Side-chain swaps in an antibody Fv against an elongation factor domain protein

The target is the translation elongation factor EFTu/EF1A C-terminal domain-containing protein from Paenibacillus.

Target sequence: MLLLTASISYENVPFNISVKMRPSIDFGNGFSYSGIITPADKIEMFIMNKWYTVDINMFTVDEEVFGSISEMVKKGCIFKMKAGNNVVGRGRIIDFLFIQ

Starting Fv, numbered sequentially along each chain: VH: QVQLVQSGAEVKKPGSSVKVSCKASGYSFTMFSINWVRQAPGQGLEWMGRIGPRKGKTDYNGKFKGRVTITADKSTSTAYMELSSLRSEDTAVYYCARRNLDSGGLAYWGQGTLVTVSS VL: DIVMTQTPLSLPVTPGEPASISCRSSKSLLNIYGYVTLYWYLQKPGQSPQLLIYQVSDRASGVPDRFSGSGSGTDFTLKISRVEAEDVGVYYCAQKLRYTITFGGGTKVEIK

In silico complex, binder last:
């Protein structure tokens, strides 16, 4: 299991985004990963083009998957957020922890 | 199009061993574990173990530890499950399965391999 | 060790009517990170199992919205709002702890 602390912003979307939405996370390796996003502050919606500190639980990243992405999962690295094939935002890794 | 294609049905005598293969295609074989799940006739699903092909790391259900050996061949993208000291209770359909990235659940299953253990 | 217990074992249903399947774990499935790895699978007659639900309530790709999952802690439910003939088979709940997967005993859904 991969836990991220990240700064994220939803962009290129017509509406504010519910905190319950689960975007795909793309580290730039051609794969998209599910993530459960929990904002640091108690909010119900992300406002477009505003930055938020969040925790992201990437529950599908096990030892095998992490071994393939570990070079891309570093402090300061940028990732895209996607809904289907559409990029709906971006983020920057603040910290991470891989738990077996 | 992820596919898991298993070897054919086998009939075995008690005390012998069986080795079932699972050939993977349509994805990077070393990125995902292969899980093995069996189902005795009229019974439920039972997880047997898994292998991570990158490092060959295995984890087994303690019920089978000592009798089951799971291996992988990266050059052929094939996983193997070998069950030794077969008993009549080992008569089952044996499945290989792989997780997907969206759910973490076993989204891709082989067709199953019937192993019959009879004297 | 975690034990997954399903009820009922057999569930005869009339087409068009709702169905409900219970799954109970011997320990809380909520981890310290606030999430639960609970799955539902369907095995139709003569087929390999297929994933229906993950994370308690999320439908897998291609699963109709008549299927819904709910629950928390130790008690989980799969509901079918209007059973169709194609929904017959054996339903399994499952949990994942690290690499270990534990299945429930199964619930056979049949048309009566």
């Amino acid at each position: 299991m991969l836990l991220l602390t990240a700064s994220i912003s939803y962009e290129n979307v017509p509406f504010n985004i519910s905190v319950k939405m689960r975007p795909s996370i793309d580290f730039g390796n051609g794969f998209s990963y599910s993530g459960i996003i929990t904002p640091a502050d108690k909010i119900e919606m992300f406002i477009m083009n505003k930055w938020y500190t969040v925790d992201i639980n990437m529950f599908t990243v096990d030892e095998e998957v992490f071994g393939s992405i570990s070079e891309m999962v570093k402090k300061g690295c940028i990732f895209k957020m996607k809904a289907g094939n559409n990029v709906v935002g971006r983020g920057r890794i603040i910290d991470f922890l891989f738990i077996q | 199009q992820v596919q898991l294609v298993q070897s054919g049905a086998e009939v075995k005598k008690p005390g012998s061993s069986v080795k079932v293969s699972c050939k993977a295609s349509g994805y990077s074989f070393t990125m995902f574990s292969i899980n093995w799940v069996r189902q005795a006739p009229g019974q439920g699903l039972e997880w047997m173990g898994r292998i991570g092909p990158r490092k060959g790391k295995t984890d087994y259900n303690g019920k089978f530890k000592g009798r089951v050996t799971i291996t992988a061949d990266k050059s052929t993208s094939t996983a193997y499950m070998e069950l030794s000291s077969l008993r009549s209770e080992d008569t089952a359909v044996y499945y290989c399965a792989r997780r997907n990235l969206d759910s973490g659940g076993l989204a891709y299953w082989g067709q199953g391999t019937l192993v019959t253990v009879s004297s | 060790d975690i034990v997954m217990t399903q009820t009922p074992l057999s569930l005869p249903v009339t087409p068009g009517e709702p169905a409900s399947i219970s799954c109970r774990s011997s320990k809380s499935l909520l981890n310290i990170y606030g999430y639960v790895t609970l799955y539902w699978y369907l095995q139709k007659p003569g087929q390999s199992p297929q994933l229906l639900i993950y994370q308690v309530s999320d439908r897998a790709s291609g699963v109709p919205d008549r299927f819904s999952g709910s629950g928390s802690g130790t008690d989980f439910t799969l509901k079918i709002s209007r059973v169709e003939a194609e929904d017959v088979g054996v339903y399994y709940c499952a949990q994942k702890l690290r690499y270990t997967i534990t299945f429930g005993g199964g619930t056979k859904v049949e048309i009566k």

All structures and binding outcomes here are computed predictions, not measurements.

1. Heavy K57R and heavy R99H together strengthen the modelled interaction, and the pair becomes the running best. Heavy R57 keeps the lysine's salt bridge to target E63. At heavy 99, in CDR-H3, histidine trades a salt bridge with target D62 and a hydrogen bond to the target T60 backbone for a hydrogen bond to D62. Elsewhere, heavy M31 and F32 gain contact with target V65, and heavy R54 with target G67. The shorter histidine may let these loops settle closer, though neither swap is tested alone.

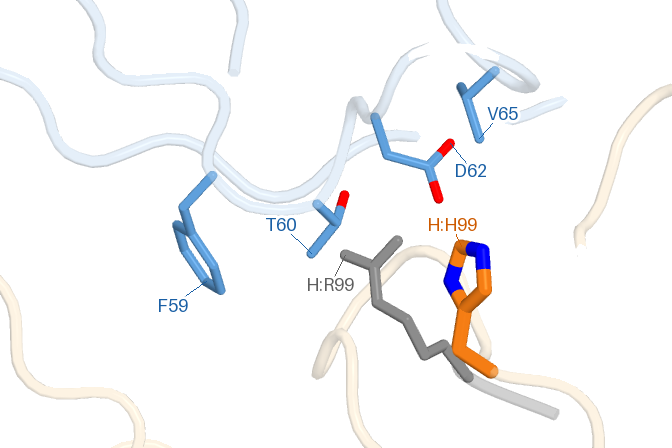
Heavy R99H beside target F59, T60, D62 and V65, with the old side chain gray, the new one orange and target residues blue. In every panel, a dashed line is a polar contact in that particular model; the text follows the consensus of the predictions, so the two can differ.

2. Heavy L101I with light Y35I is computed to be strongly unfavorable, and both are dropped. In the running best, heavy L101 rests against target F31, Y33 and V65, while light Y35 covers target M1, I36, N57 and F59. The variant cannot be placed reliably on the target, so its contacts are unknown. Reshaping these largely hydrophobic contacts together plausibly costs too much packing.

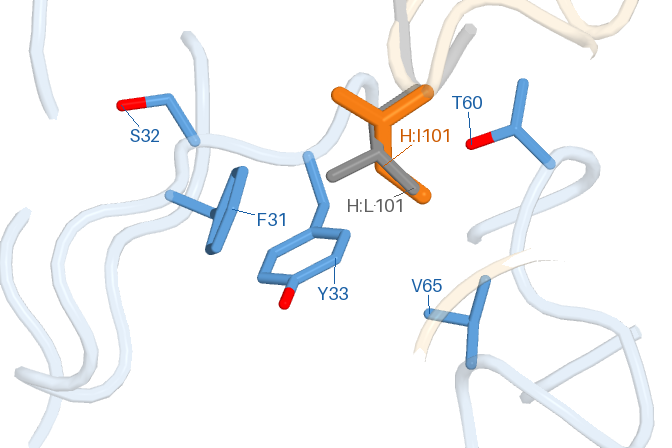
Heavy L101I with target F31, S32, Y33, T60 and V65.

3. Heavy S28P and heavy M31F, both in CDR-H1, are predicted to stabilize the complex and are carried forward. Proline lies against target F31, where serine has no lasting contact. The new phenylalanine gives up methionine's contact with target Y33 but retains target F31, S68 and the main-chain hydrogen bond to V65. More nonpolar surface around the target's F31 ring is a reasonable explanation for the joint gain.

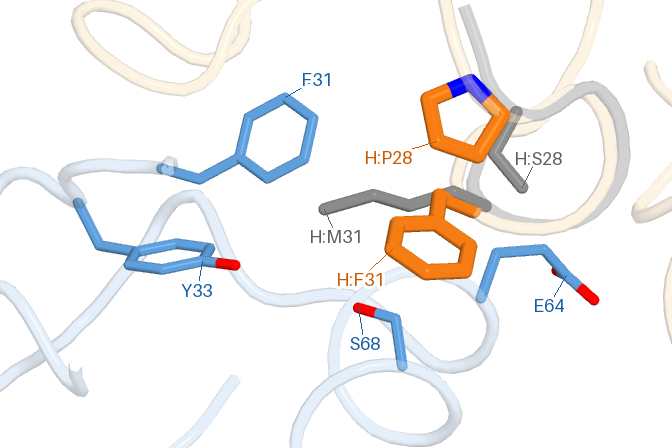
Heavy M31F and S28P with target F31, Y33, E64 and S68.

4. With heavy L101A and heavy G104A, the modelled interaction gets weaker, so the running best stands. Heavy A101 still touches target Y33 and hydrogen-bonds through its backbone to target T60, but it loses target F31, V65 and the main-chain bond to S34. Heavy A104 adds packing against target T60. That extra methyl group apparently cannot replace leucine's reach into the hydrophobic patch.

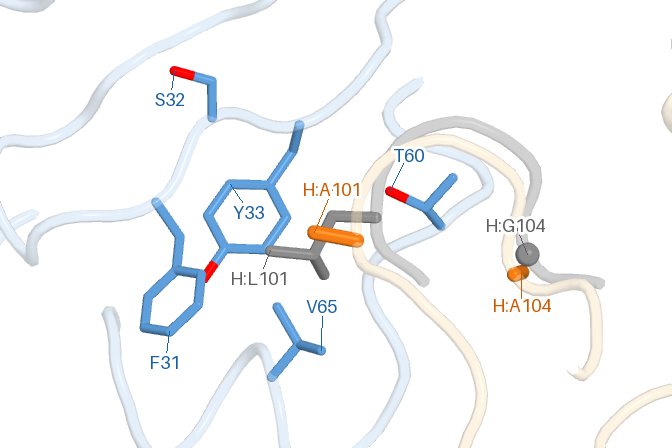
Heavy L101A and G104A with target F31, S32, Y33, T60 and V65.

5. Heavy L101I plus light Y33M makes the Fv far less likely to bind, by the model, and neither is kept. Light Y33, in CDR-L1, normally lies across target M1, L3 and I99, near the ends of the target chain. No dependable bound arrangement emerges for the variant. Flexible methionine may be a poor substitute for a flat ring, and isoleucine, which branches nearer the backbone than leucine, may fit badly at heavy 101.

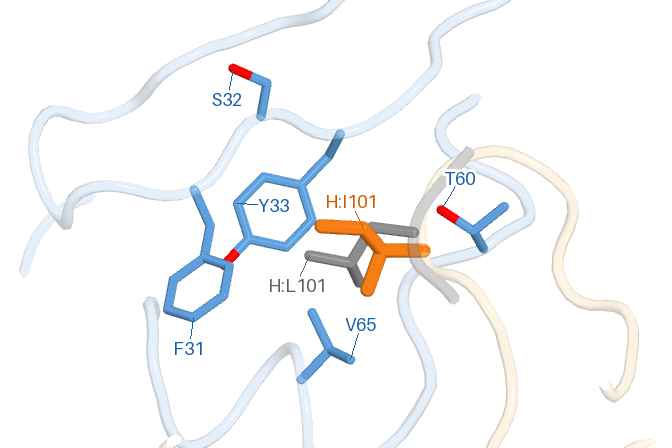
Heavy L101I near target F31, S32, Y33, T60 and V65.

6. The predicted effect of heavy R50Y and heavy R54G, both in CDR-H2, is negative, and the arginines stay. Tyrosine loses the salt bridge to target E64, and glycine loses the packing against target G67. Neither finds another steady partner, although heavy R57 now lies against target E63. Removing positive charge beside the target's acidic D62, E63 and E64 is a likely cost.

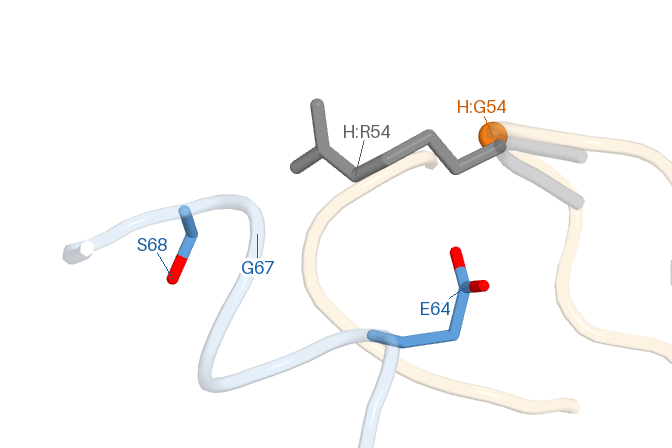
Heavy R54G with target E64, G67 and S68.

7. Heavy S33H and heavy R57N are predicted to destabilize the complex greatly and are set aside. Histidine hydrogen-bonds to target D62 and presses on E64, both of which serine only grazes. Neutral asparagine, however, gives up the salt bridge to target E63. Heavy R50 also loses its bridge to target E64, and light Q55 leaves target F59. The new contacts seem a poor exchange for the lost charge pairing.

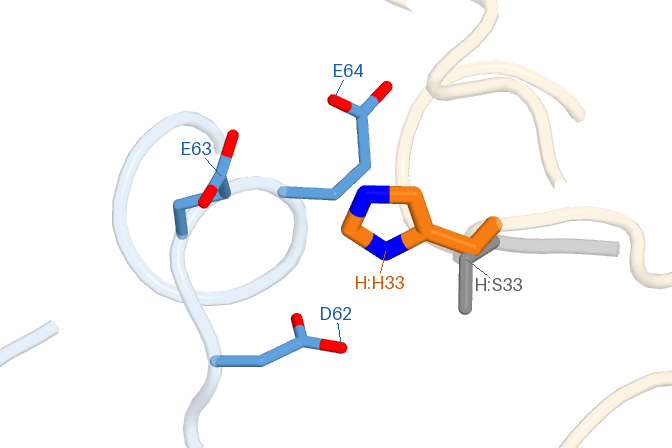
Heavy S33H with target D62, E63 and E64.

8. Combining heavy F31L, R50W and D102S makes the modelled interaction much weaker, leaving the running best unchanged. Beforehand, heavy F31 contacts target F31, V65 and S68, heavy R50 pairs with target E64, and the backbone of heavy D102 bonds to target S34. The variant's placement is too uncertain to describe. With every heavy CDR altered, the loss cannot be traced to one swap.

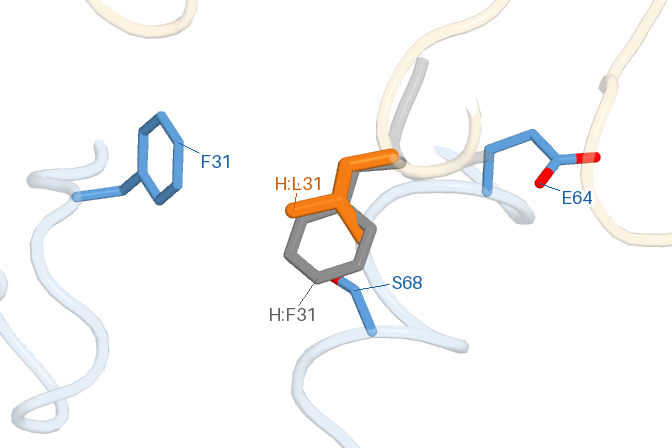
Heavy F31L with target F31, E64 and S68.

9. Heavy G52S with light Y35T is computed to be unfavorable and is not retained. Threonine only skims target M1, I36, N57 and F59, which the tyrosine ring covers, though light Y54 picks up contact with target F59. Heavy S52 packs against target E64 while the heavy R50 salt bridge to it disappears, perhaps through crowding. Light R98 also loses its hydrogen bond to target Q100, and light Y99 its packing on target D62.

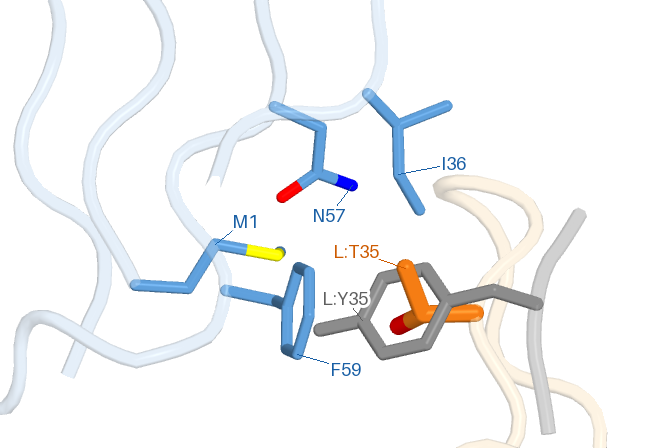
Light Y35T with target M1, I36, N57 and F59.

10. For heavy D102E and light T37P, the predicted effect is positive, and both join the running best. Heavy E102 keeps the charge and the backbone hydrogen bond to target S34, while light 37 has no steady target contact before or after. Light Y33 gains a backbone hydrogen bond to target N57, as light Y35 releases that residue and light Q55 releases target F59. Proline may reshape CDR-L1, but the contacts do not clearly explain the gain.

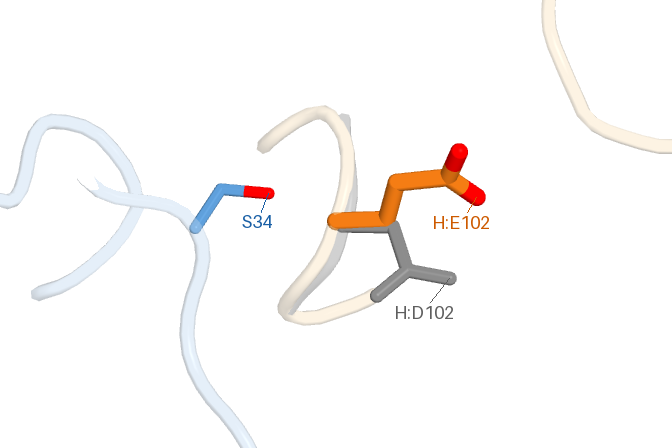
Heavy D102E with target S34.

11. Heavy L101I and light Y99T sharply weaken the modelled interaction and are discarded. Isoleucine holds on to target Y33 and T60 but loses target F31, V65 and the main-chain bond to S34, just as alanine does in trial 4. In CDR-L3, threonine loses the tyrosine's packing against target Q100. The pattern suggests that heavy 101 needs leucine's shape as well as its hydrophobicity, although each isoleucine trial also removes a light-chain tyrosine.

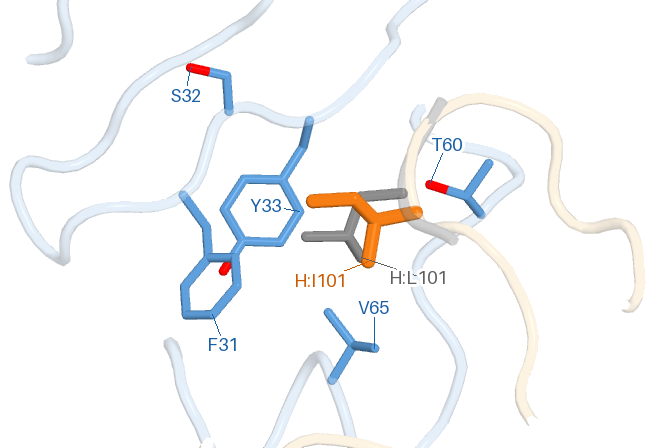
Heavy L101I beside target F31, S32, Y33, T60 and V65.

12. By the model, heavy T30L, H99R and S103T make binding much less likely, and none is adopted. The restored arginine recovers its salt bridge to target D62 and its bond to the target T60 backbone, while heavy 30 and 103 remain peripheral. Other contacts appear, including a salt bridge from heavy K55 to target E63. Yet heavy F31 and F32 both leave target F31, and heavy F32 also leaves target V65. As in trial 1, CDR-H1 packing appears to matter more than arginine's polar contacts.

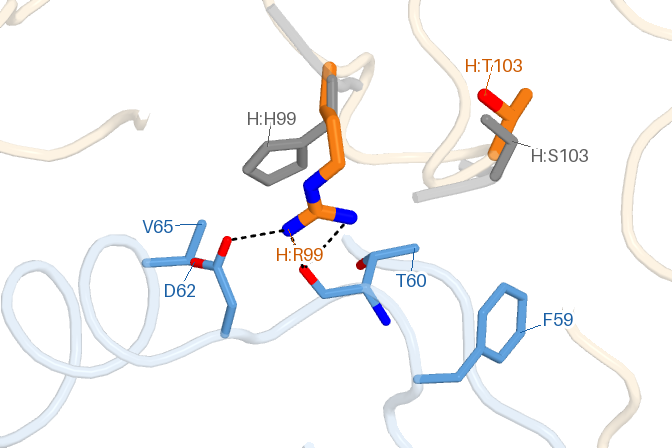
Heavy H99R and S103T with target F59, T60, D62 and V65.

13. Heavy S33A, heavy R54K and light N31K are computed to be favorable, giving a new running best. Alanine lies against target E64 as serine does, heavy K54 loosens the contact with target G67, and light K31 loses a faint contact with target M1. The gains appear at other positions: heavy R57 packs against target E63, heavy H99 bonds to the target T60 backbone, and light I32 meets target M1. The benefit therefore seems indirect, possibly from small loop adjustments.

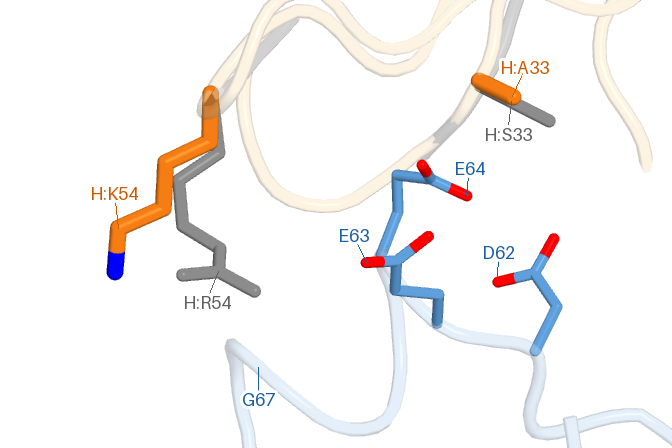
Heavy S33A and R54K with target D62, E63, E64 and G67.

14. Heavy F31L with light I32S has a large negative predicted effect, so the running best holds. Leucine keeps target S68 but loses target F31 and the main-chain bond to V65. Serine loses isoleucine's packing on target M1 and its backbone bond to target N57. Heavy A33, R57 and H99 also shed contacts. Both smaller side chains probably leave nonpolar target surface poorly covered.

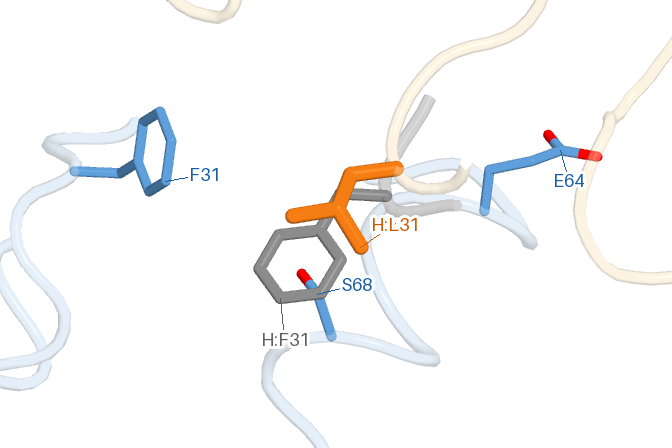
Heavy F31L near target F31, E64 and S68.

15. Heavy F32L and light Y54W are predicted to destabilize the complex severely, and neither goes forward. Tryptophan, at a framework position, adds packing against target R22 and F59. Leucine retains target V65 but no longer reaches target F31. Heavy F31 exchanges its main-chain bond to target V65 for packing on target V65 and I69, and heavy A33 and H99 lose contacts. Disturbance of CDR-H1 may outweigh whatever the larger light-chain ring offers.

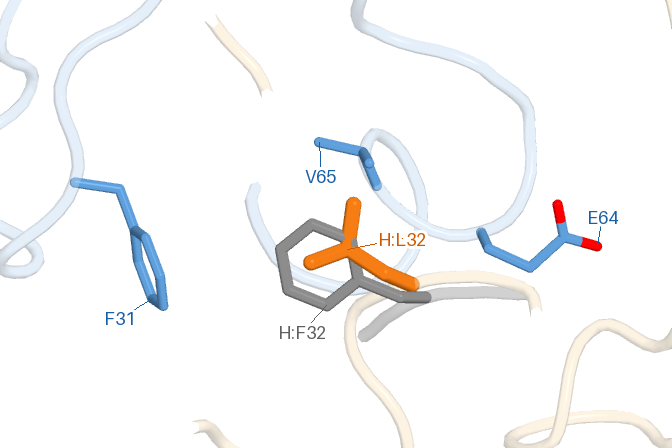
Heavy F32L with target F31, E64 and V65.

16. After heavy T30S and heavy F32Y, the modelled interaction is far weaker, and both swaps are dropped. Serine gives up only a glancing contact with target E64. Tyrosine stays on target V65, but both it and heavy F31 lose target F31. Heavy R57 and H99 also lose contacts, while light I32 and Y33 gain target L3 and D55, respectively. An aromatic ring alone seems insufficient at heavy 32, where the added hydroxyl may suit the nonpolar surroundings poorly.

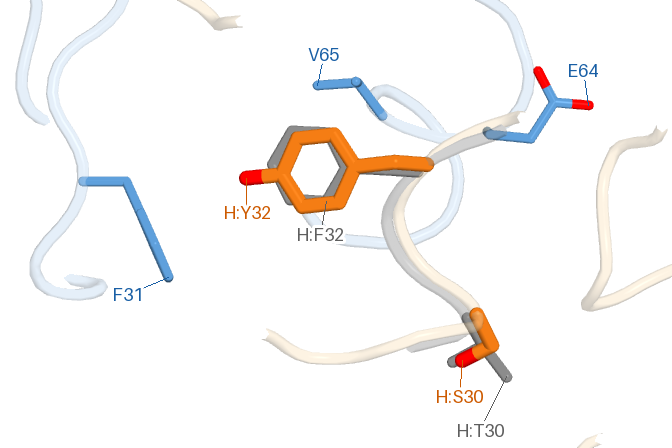
Heavy F32Y and T30S with target F31, E64 and V65.

17. Heavy F32I with heavy R50V is computed to be highly unfavorable, and the running best remains. Isoleucine holds neither target F31 nor V65, and valine cannot replace the salt bridge to target E64. Hydrogen bonds from heavy H99 to target T60 and from heavy L101 to target S34 also disappear. Heavy E102 picks up target S24 and S32, apparently too little to offset losses on both the hydrophobic and acidic surfaces.

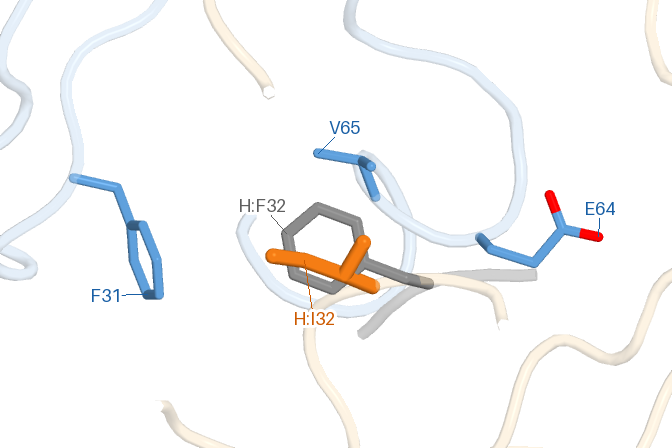
Heavy F32I with target F31, E64 and V65.

The overall best is the design from trial 13, which the model finds far more likely to bind than the starting Fv. It carries heavy S28P, M31F, S33A, R54K, K57R, R99H and D102E, with light N31K and T37P.

Final sequence: VH: QVQLVQSGAEVKKPGSSVKVSCKASGYPFTFFAINWVRQAPGQGLEWMGRIGPKKGRTDYNGKFKGRVTITADKSTSTAYMELSSLRSEDTAVYYCARHNLESGGLAYWGQGTLVTVSS VL: DIVMTQTPLSLPVTPGEPASISCRSSKSLLKIYGYVPLYWYLQKPGQSPQLLIYQVSDRASGVPDRFSGSGSGTDFTLKISRVEAEDVGVYYCAQKLRYTITFGGGTKVEIK

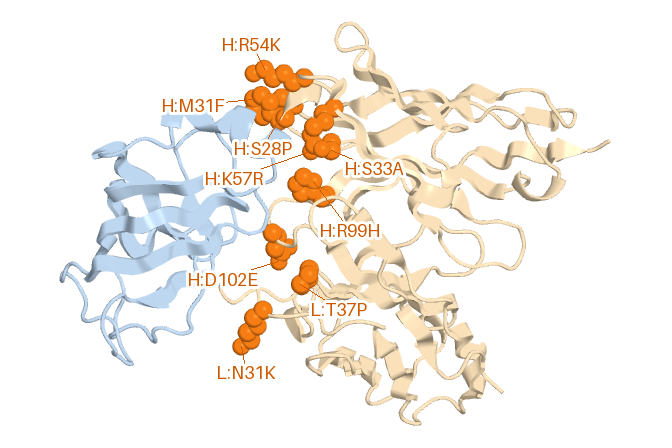
The whole final complex, with the target pale blue, the binder pale orange and side chains that differ from the start as orange spheres.

The predictions favor a binder that fits closely around the hydrophobic patch at target F31, Y33 and V65. Proline at heavy 28, phenylalanines at heavy 31 and 32, and leucine at heavy 101 supply that fit, supported by backbone hydrogen bonds to target S34, T60 and V65. Beside it, target E63 and E64 call for positive side chains, provided by heavy R50, K55 and R57, with a small residue at heavy 33 and histidine at heavy 99. On the light chain, the favored arrangement places I32, Y33 and Y35 over target M1, L3, N57, F59 and I99, while light D58 pairs with target R22 and light R98 holds target Q100.

Because the swaps come in groups, preferences at single positions remain inferences. The predictions disfavor designs that shorten or rebranch heavy L101, replace either CDR-H1 phenylalanine even with a close relative, remove the charge at heavy 50 or 57, or exchange light Y33, Y35 or Y99 for a nonaromatic residue. They also disfavor gaining a new contact at the expense of the packing on target F31 or the salt bridges to target E63 and E64.